# Designing a minibinder for a bacterial S4 domain protein

The target is a bacterial RNA-binding S4 domain-containing protein.

Target sequence: MAKVFQLAREDIRLDALLKEAGIASSGGEAKHLIQSGQVRVDGAVELRRSTRLGPGMTVRVGPHELRLAGPPASPTP

Starting minibinder: SNKEERIEEIVNEIREIFEEYGRGGDLEALADAVAEVLRRRGLPKLVDLVRIAIENLAKQGFSIDEILEAIRIILEDYFEEEEEQ

Structure prediction before any mutation:
Amino acid sequence: MAKVFQLAREDIRLDALLKEAGIASSGGEAKHLIQSGQVRVDGAVELRRSTRLGPGMTVRVGPHELRLAGPPASPTP
Amino acid sequence: SNKEERIEEIVNEIREIFEEYGRGGDLEALADAVAEVLRRRGLPKLVDLVRIAIENLAKQGFSIDEILEAIRIILEDYFEEEEEQ
Repeated sequence: MAKVFQLAREDIRLDALLKEAGIASSGGEAKHLIQSGQVRVDGAVELRRSTRLGPGMTVRVGPHELRLAGPPASPTP
Repeated sequence: SNKEERIEEIVNEIREIFEEYGRGGDLEALADAVAEVLRRRGLPKLVDLVRIAIENLAKQGFSIDEILEAIRIILEDYFEEEEEQ
């Protein structure tokens, strides 16, 4: 079952997402997971750790599945 | 740039290996040959990662071109990190 990850802003780097979601314990681990072909974004393998992800996207890494939700609506500007 | 020309040369050499070994070939022998290219070109730190990437992607049925693109991405990231250091 997919866990919802609440974005703090419009987007997040894939490596930062894996760290903030607790899937990777370090930037090096995140890099390894991504570059060794273990991470899928919206069903396709993603190899670039700097790829920006936004609301509505789904990330899968092994047993983990994350669905990204947009930040809370801001009344202004 | 000179960095992008280096990456292209490495990828092309690896492509030639894939074309020679890739059809129904021995995946371990392929990964070994790629590792030797990386070592000879001064990239021993990438050997383990690239070997794992080749194995994982090949097992998932990715094409030679897709695996070569993965290797290019690894190289691009590696050289970018060296510039920051």

Every structure here is modelled, and every effect on binding comes from a calculation rather than an experiment.

## Around target S36 and L47

The first candidate is I52T/I73P. Binder I52, in helix 3, rests against target S36, while I73, in helix 4, lies against target L47 and R48. Predicted binding is far weaker, and no reliable complex emerges. Proline probably distorts helix 4, though the smaller, more polar threonine may contribute.

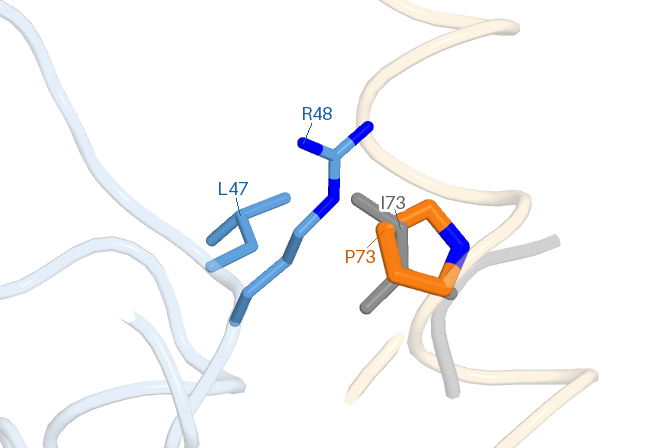
I73P beside target L47 and R48, with the old side chain gray, the new one orange and target residues blue. Dashes in these pictures mark polar contacts in a single prediction; the text counts only contacts that most of the models share.

Next comes L49F/I73M/E81Q. Binder L49 nestles against target Q35 and S36, I73 covers L47 and R48, and E81 forms salt bridges with target K31 and R49. The candidate ranks much worse, with no dependable placement on the target. A bulkier ring, a floppier chain and a lost charge are all plausible causes.

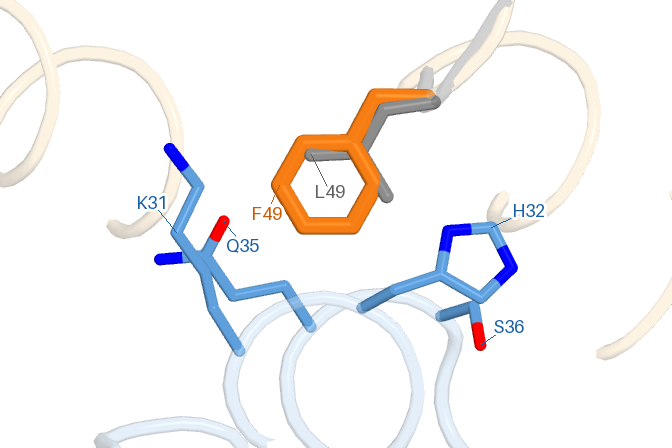
L49F, laid onto the parent's pose, near target K31, H32, Q35 and S36.

L49A/N56Q/E69M changes the same leucine, along with N56, which hydrogen-bonds to the backbone of target S36, and E69, which pairs with target R48. Predicted binding is sharply reduced. A49 and M69 make no lasting contact, and Q56 only grazes S36. Alanine seems too short to reach, and glutamine's extra carbon may misplace its amide.

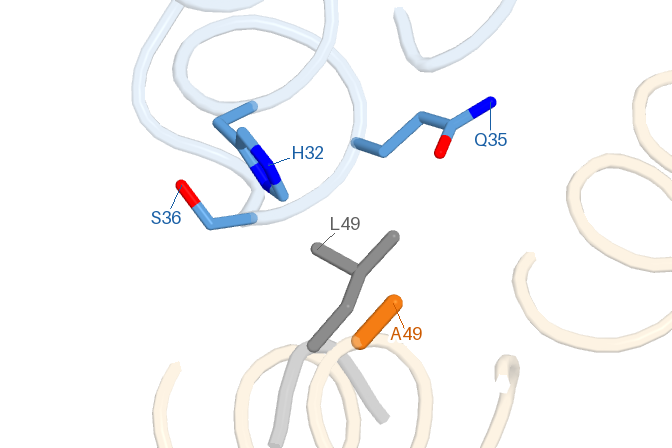
L49A near target H32, Q35 and S36.

## The target's loops and charged residues

In Q60D/E81D, the binder's Q60 starts out hydrogen-bonded to target R40 and the backbone of G37, and E81 is paired with K31 and R49. This candidate ranks worse. D60 forms a salt bridge with R40 but drops the backbone bond, while D81 keeps both partners. The lost bond or aspartate's shorter reach may outweigh the new charge pair.

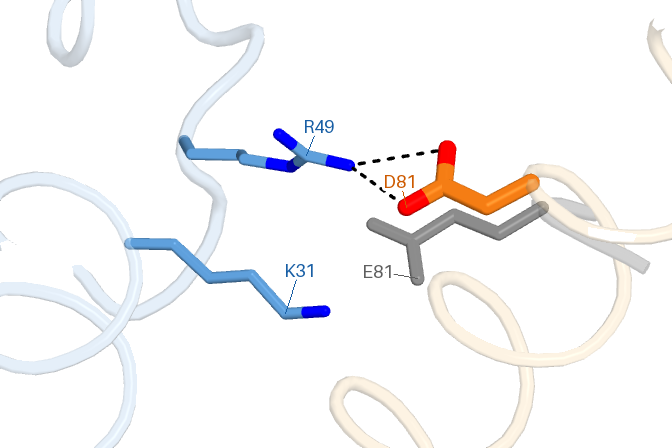
E81D with target K31 and R49.

A53V/L57V/Q60L alters helix 3, where A53 sits against target S36, L57 brushes G37 and V45, and Q60 bonds to G37 and R40. Predicted binding is much weaker, and the model cannot settle on an arrangement. Valine branches close to the backbone and suits helices poorly, so adding two may be costly.

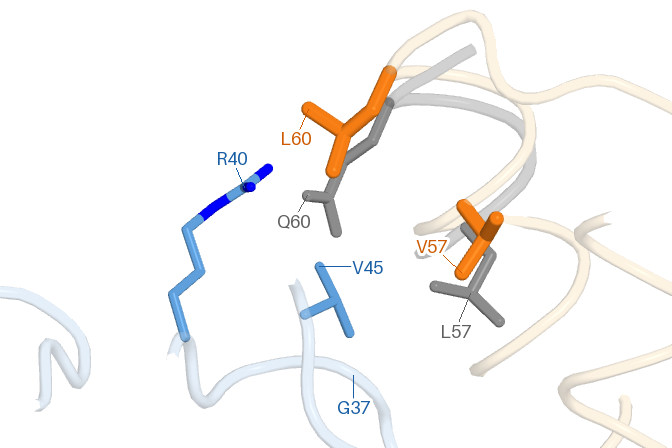
Q60L and L57V near target G37, R40 and V45.

I73K/E81Q replaces the isoleucine against target L47 and R48 and the glutamate paired with K31 and R49. It ranks far below the parent sequence, without a trustworthy docked structure. Adding a positive charge and removing a negative one probably suits this arginine-rich surface badly.

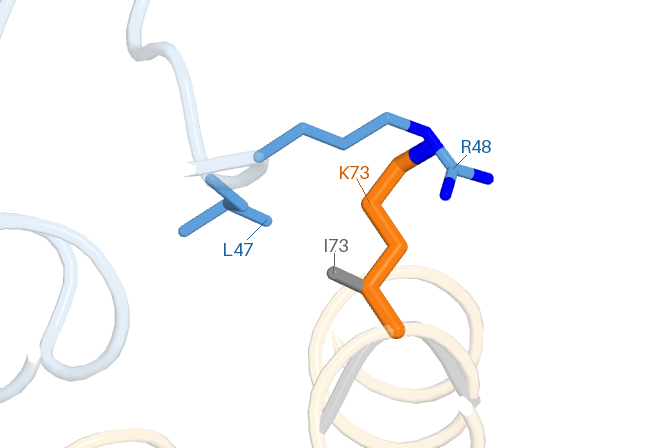
I73K, laid onto the parent's pose, beside target L47 and R48.

## Helix 4 against target Q35, L47 and R48

With E69F/I74L, the swaps fall on the binder's salt bridge to target R48 and an isoleucine touching Q35. Predicted binding drops steeply, and the binder's position becomes uncertain. Phenylalanine cannot form that salt bridge, and leucine branches differently from isoleucine, but neither can be singled out.

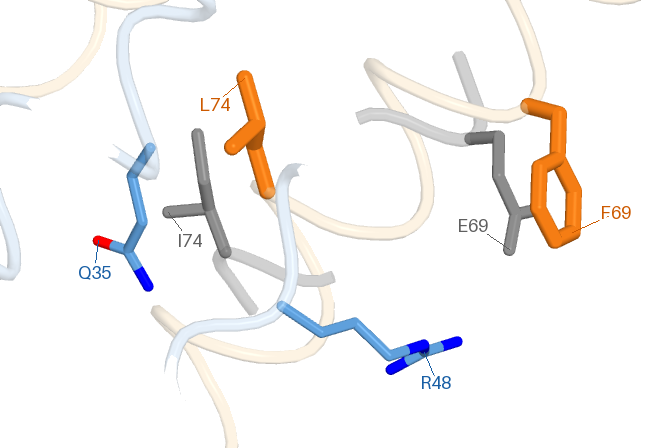
I74L and E69F with target Q35 and R48.

E69R/A70L/I74V revisits those contacts with R48 and Q35 and adds A70, which lies against target L47. Again the candidate ranks far worse and yields no credible complex. The new arginine may repel target R48, and leucine may crowd a space that fits alanine.

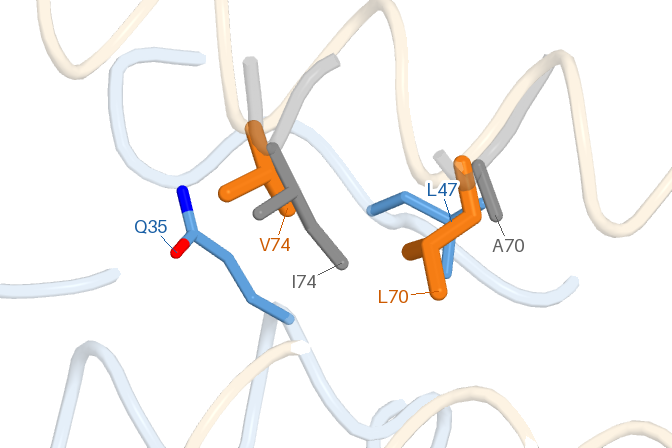
A70L and I74V near target Q35 and L47.

## Helix 3 from target H32 to R40

L49S/I52W/I74Y exchanges three aliphatic binder residues: L49 against target Q35 and S36, I52 against S36, and I74 against Q35. Predicted binding is greatly reduced, with no well-defined binding mode. Serine offers little surface for packing, while two large rings could hold the binder away from this target helix.

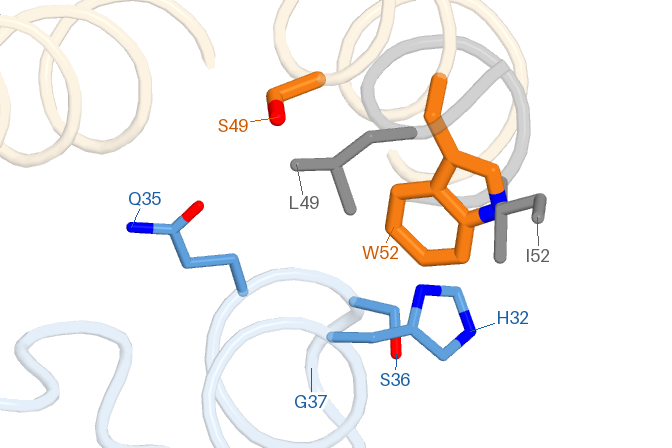
I52W and L49S near target H32, Q35, S36 and G37.

Q60M/E82M replaces the glutamine bonded to target G37 and R40 and a helix 4 glutamate with no lasting target contact. Predicted binding is stronger, and the candidate becomes the parent sequence. M60 only skims G37, R40 and V45, and M82 stays clear of the target. The contacts do not explain the gain, though they suggest Q60's hydrogen bonds are dispensable.

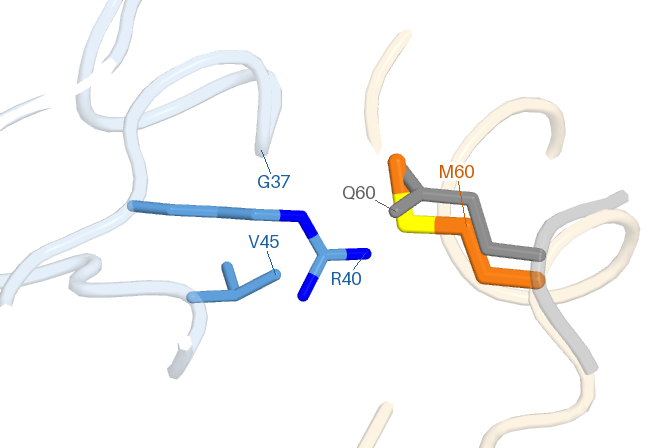
Q60M beside target G37, R40 and V45.

In this parent, binder L49 touches target H32, Q35 and S36, I52 touches S36, and A53 only just reaches Q35 and S36. The candidate L49V/I52D/A53L ranks better, so all three swaps are carried forward. V49 keeps the leucine's partners, D52 hydrogen-bonds to H32, and L53 settles against S36, while binder E69 loses its salt bridge to R48. Shifting bulk from 49 to 53 and giving the histidine a polar partner may improve the fit, but the credit belongs to the set.

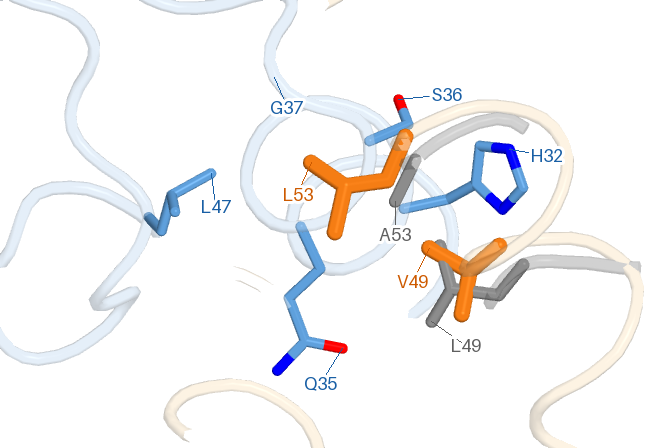
L49V and A53L with target H32, Q35, S36, G37 and L47.

## The binder's outer surface and the contacts of helix 4

E16P/E20K/S63T involves two residues in the binder's helix 1 and one in a loop, none in steady contact with the target. Predicted binding is essentially unchanged, and the parent stays. The replacements make no contact either, which probably explains the indifference, though a helical proline could still cost folding stability.

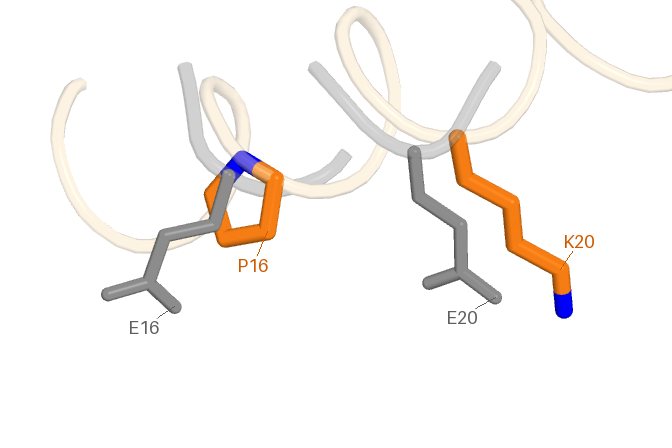
E16P and E20K, with no target residue close enough to draw.

M60L/D77E/E81V returns to the interface. Binder M60 skims target G37, R40 and V45, D77 hydrogen-bonds to Q35 and pairs with R49, and E81 pairs with K31 and R49. Predicted binding is far weaker. E77 turns to target R48, V81 merely grazes R49, and L60 grazes R40, while binder L57 gains contact with V45. Losing the polar network around K31, Q35 and R49 is the likeliest cause.

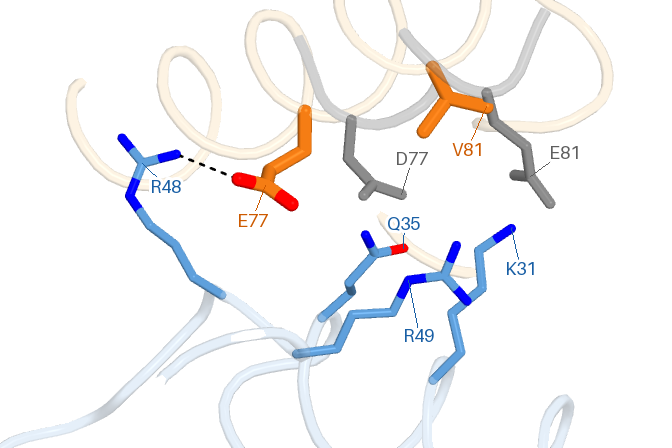
D77E and E81V near target K31, Q35, R48 and R49.

R41H/R51K swaps binder arginines in helices 2 and 3, neither of which engages the target. The candidate ranks about level with the parent sequence and is not kept. The new side chains also stay out of contact, so the interface presumably has little to respond to.

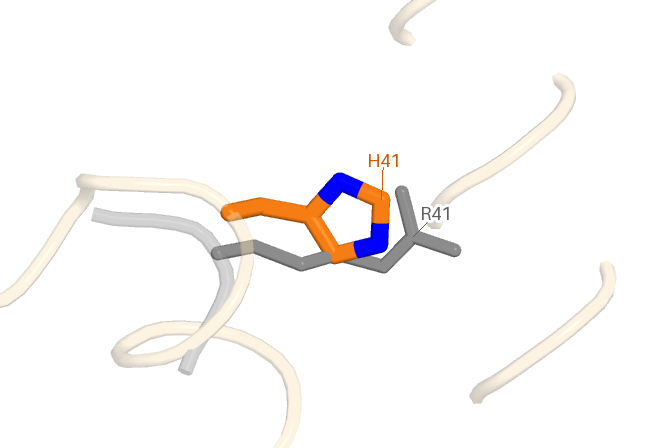
R41H, with no target residue close enough to draw.

In D48P/I73T/I74V, binder D48 starts in faint contact with target H32, I73 against L47 and R48, and I74 against Q35. Predicted binding is reduced by a wide margin. P48 loses touch with the target, yet T73 and V74 keep the same partners. Smaller side chains may cover those partners less fully, or proline may disturb helix 3.

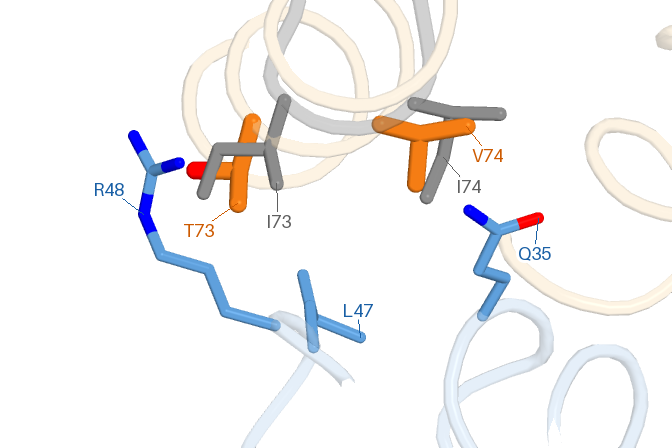
I73T and I74V with target Q35, L47 and R48.

D48Y/I73M/E81Q again alters the binder's light touch on H32 and its packing with L47 and R48, plus the salt bridges to K31 and R49. It ranks much worse and cannot be placed reliably. I73M/E81Q also appeared in an earlier candidate that fared this badly, casting suspicion on the pair without separating its members.

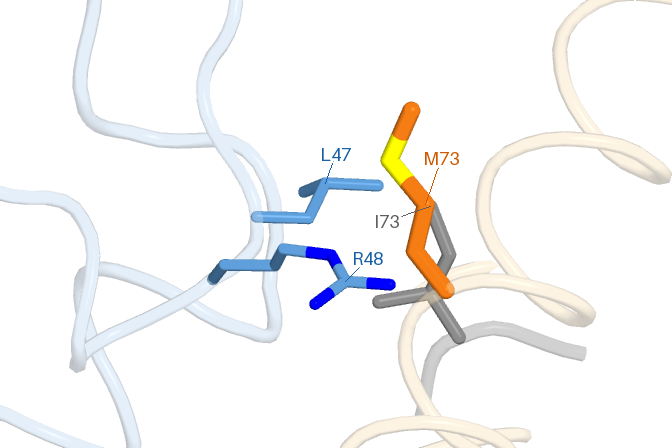
I73M beside target L47 and R48.

E20K/R51K combines two earlier swaps at binder positions that have no steady target partner. Predicted binding hardly moves, and the parent is retained. Neither lysine engages the target, so even a charge reversal seems tolerable this far from the interface.

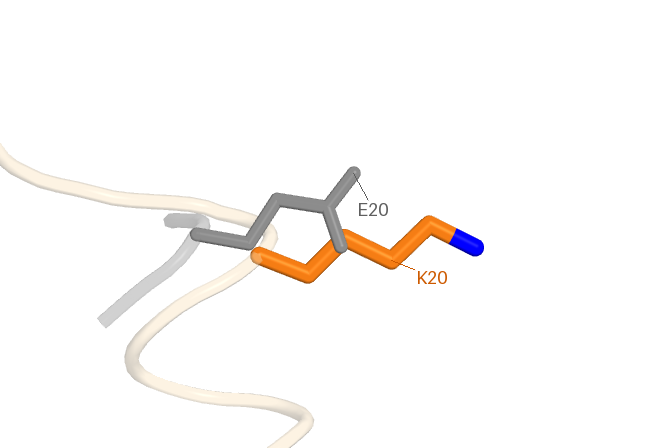
E20K, with no target residue close enough to draw.

K3I/E76R changes a helix 1 lysine with no target contact and a helix 4 glutamate that pairs with target R48. Predicted binding is about the same, and the swaps are not carried forward. Neither I3 nor R76 holds a contact, which suggests the salt bridge to R48 contributes little.

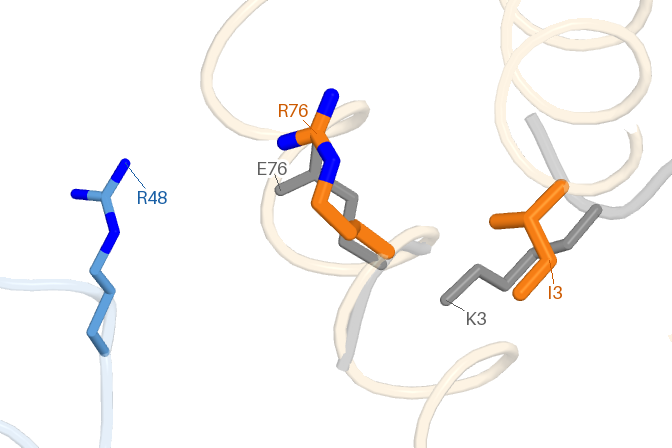
E76R and K3I, with target R48.

## What this target wants from a binder

The best design carries L49V/I52D/A53L/Q60M/E82M. It ranks far better than the start, and its interface is predicted with confidence.

Final minibinder: SNKEERIEEIVNEIREIFEEYGRGGDLEALADAVAEVLRRRGLPKLVDVVRDLIENLAKMGFSIDEILEAIRIILEDYFEEMEEQ

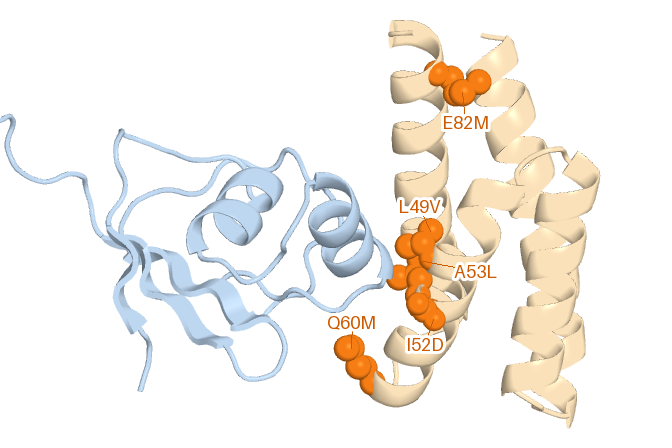
The whole final complex, with the target pale blue, the binder pale orange and side chains that differ from the start as orange spheres.

On helix 3, the predictions favor modest aliphatic side chains against target H32, Q35 and S36, as in binder V49 and L53, with D52 hydrogen-bonding to H32. N56 bonds to the S36 backbone, and methionine is accepted at 60. Nearby F62 covers target V45, though it was never swapped.

On helix 4, they favor isoleucine at 73, against target L47 and R48, and at 74, against Q35. They also favor D77 for target Q35 and R49, and E81 for K31 and R49. Every candidate that alters one of these four ranks worse, although always with other swaps present. The salt bridges from binder E69 and E76 to target R48 look more expendable, and the distant surface positions tried make little difference.

The predictions argue against prolines in the contacting helices, large rings crowded against target Q35 and S36, polar or charged residues at binder position 73, and removing the negative charge that faces target K31 and R49.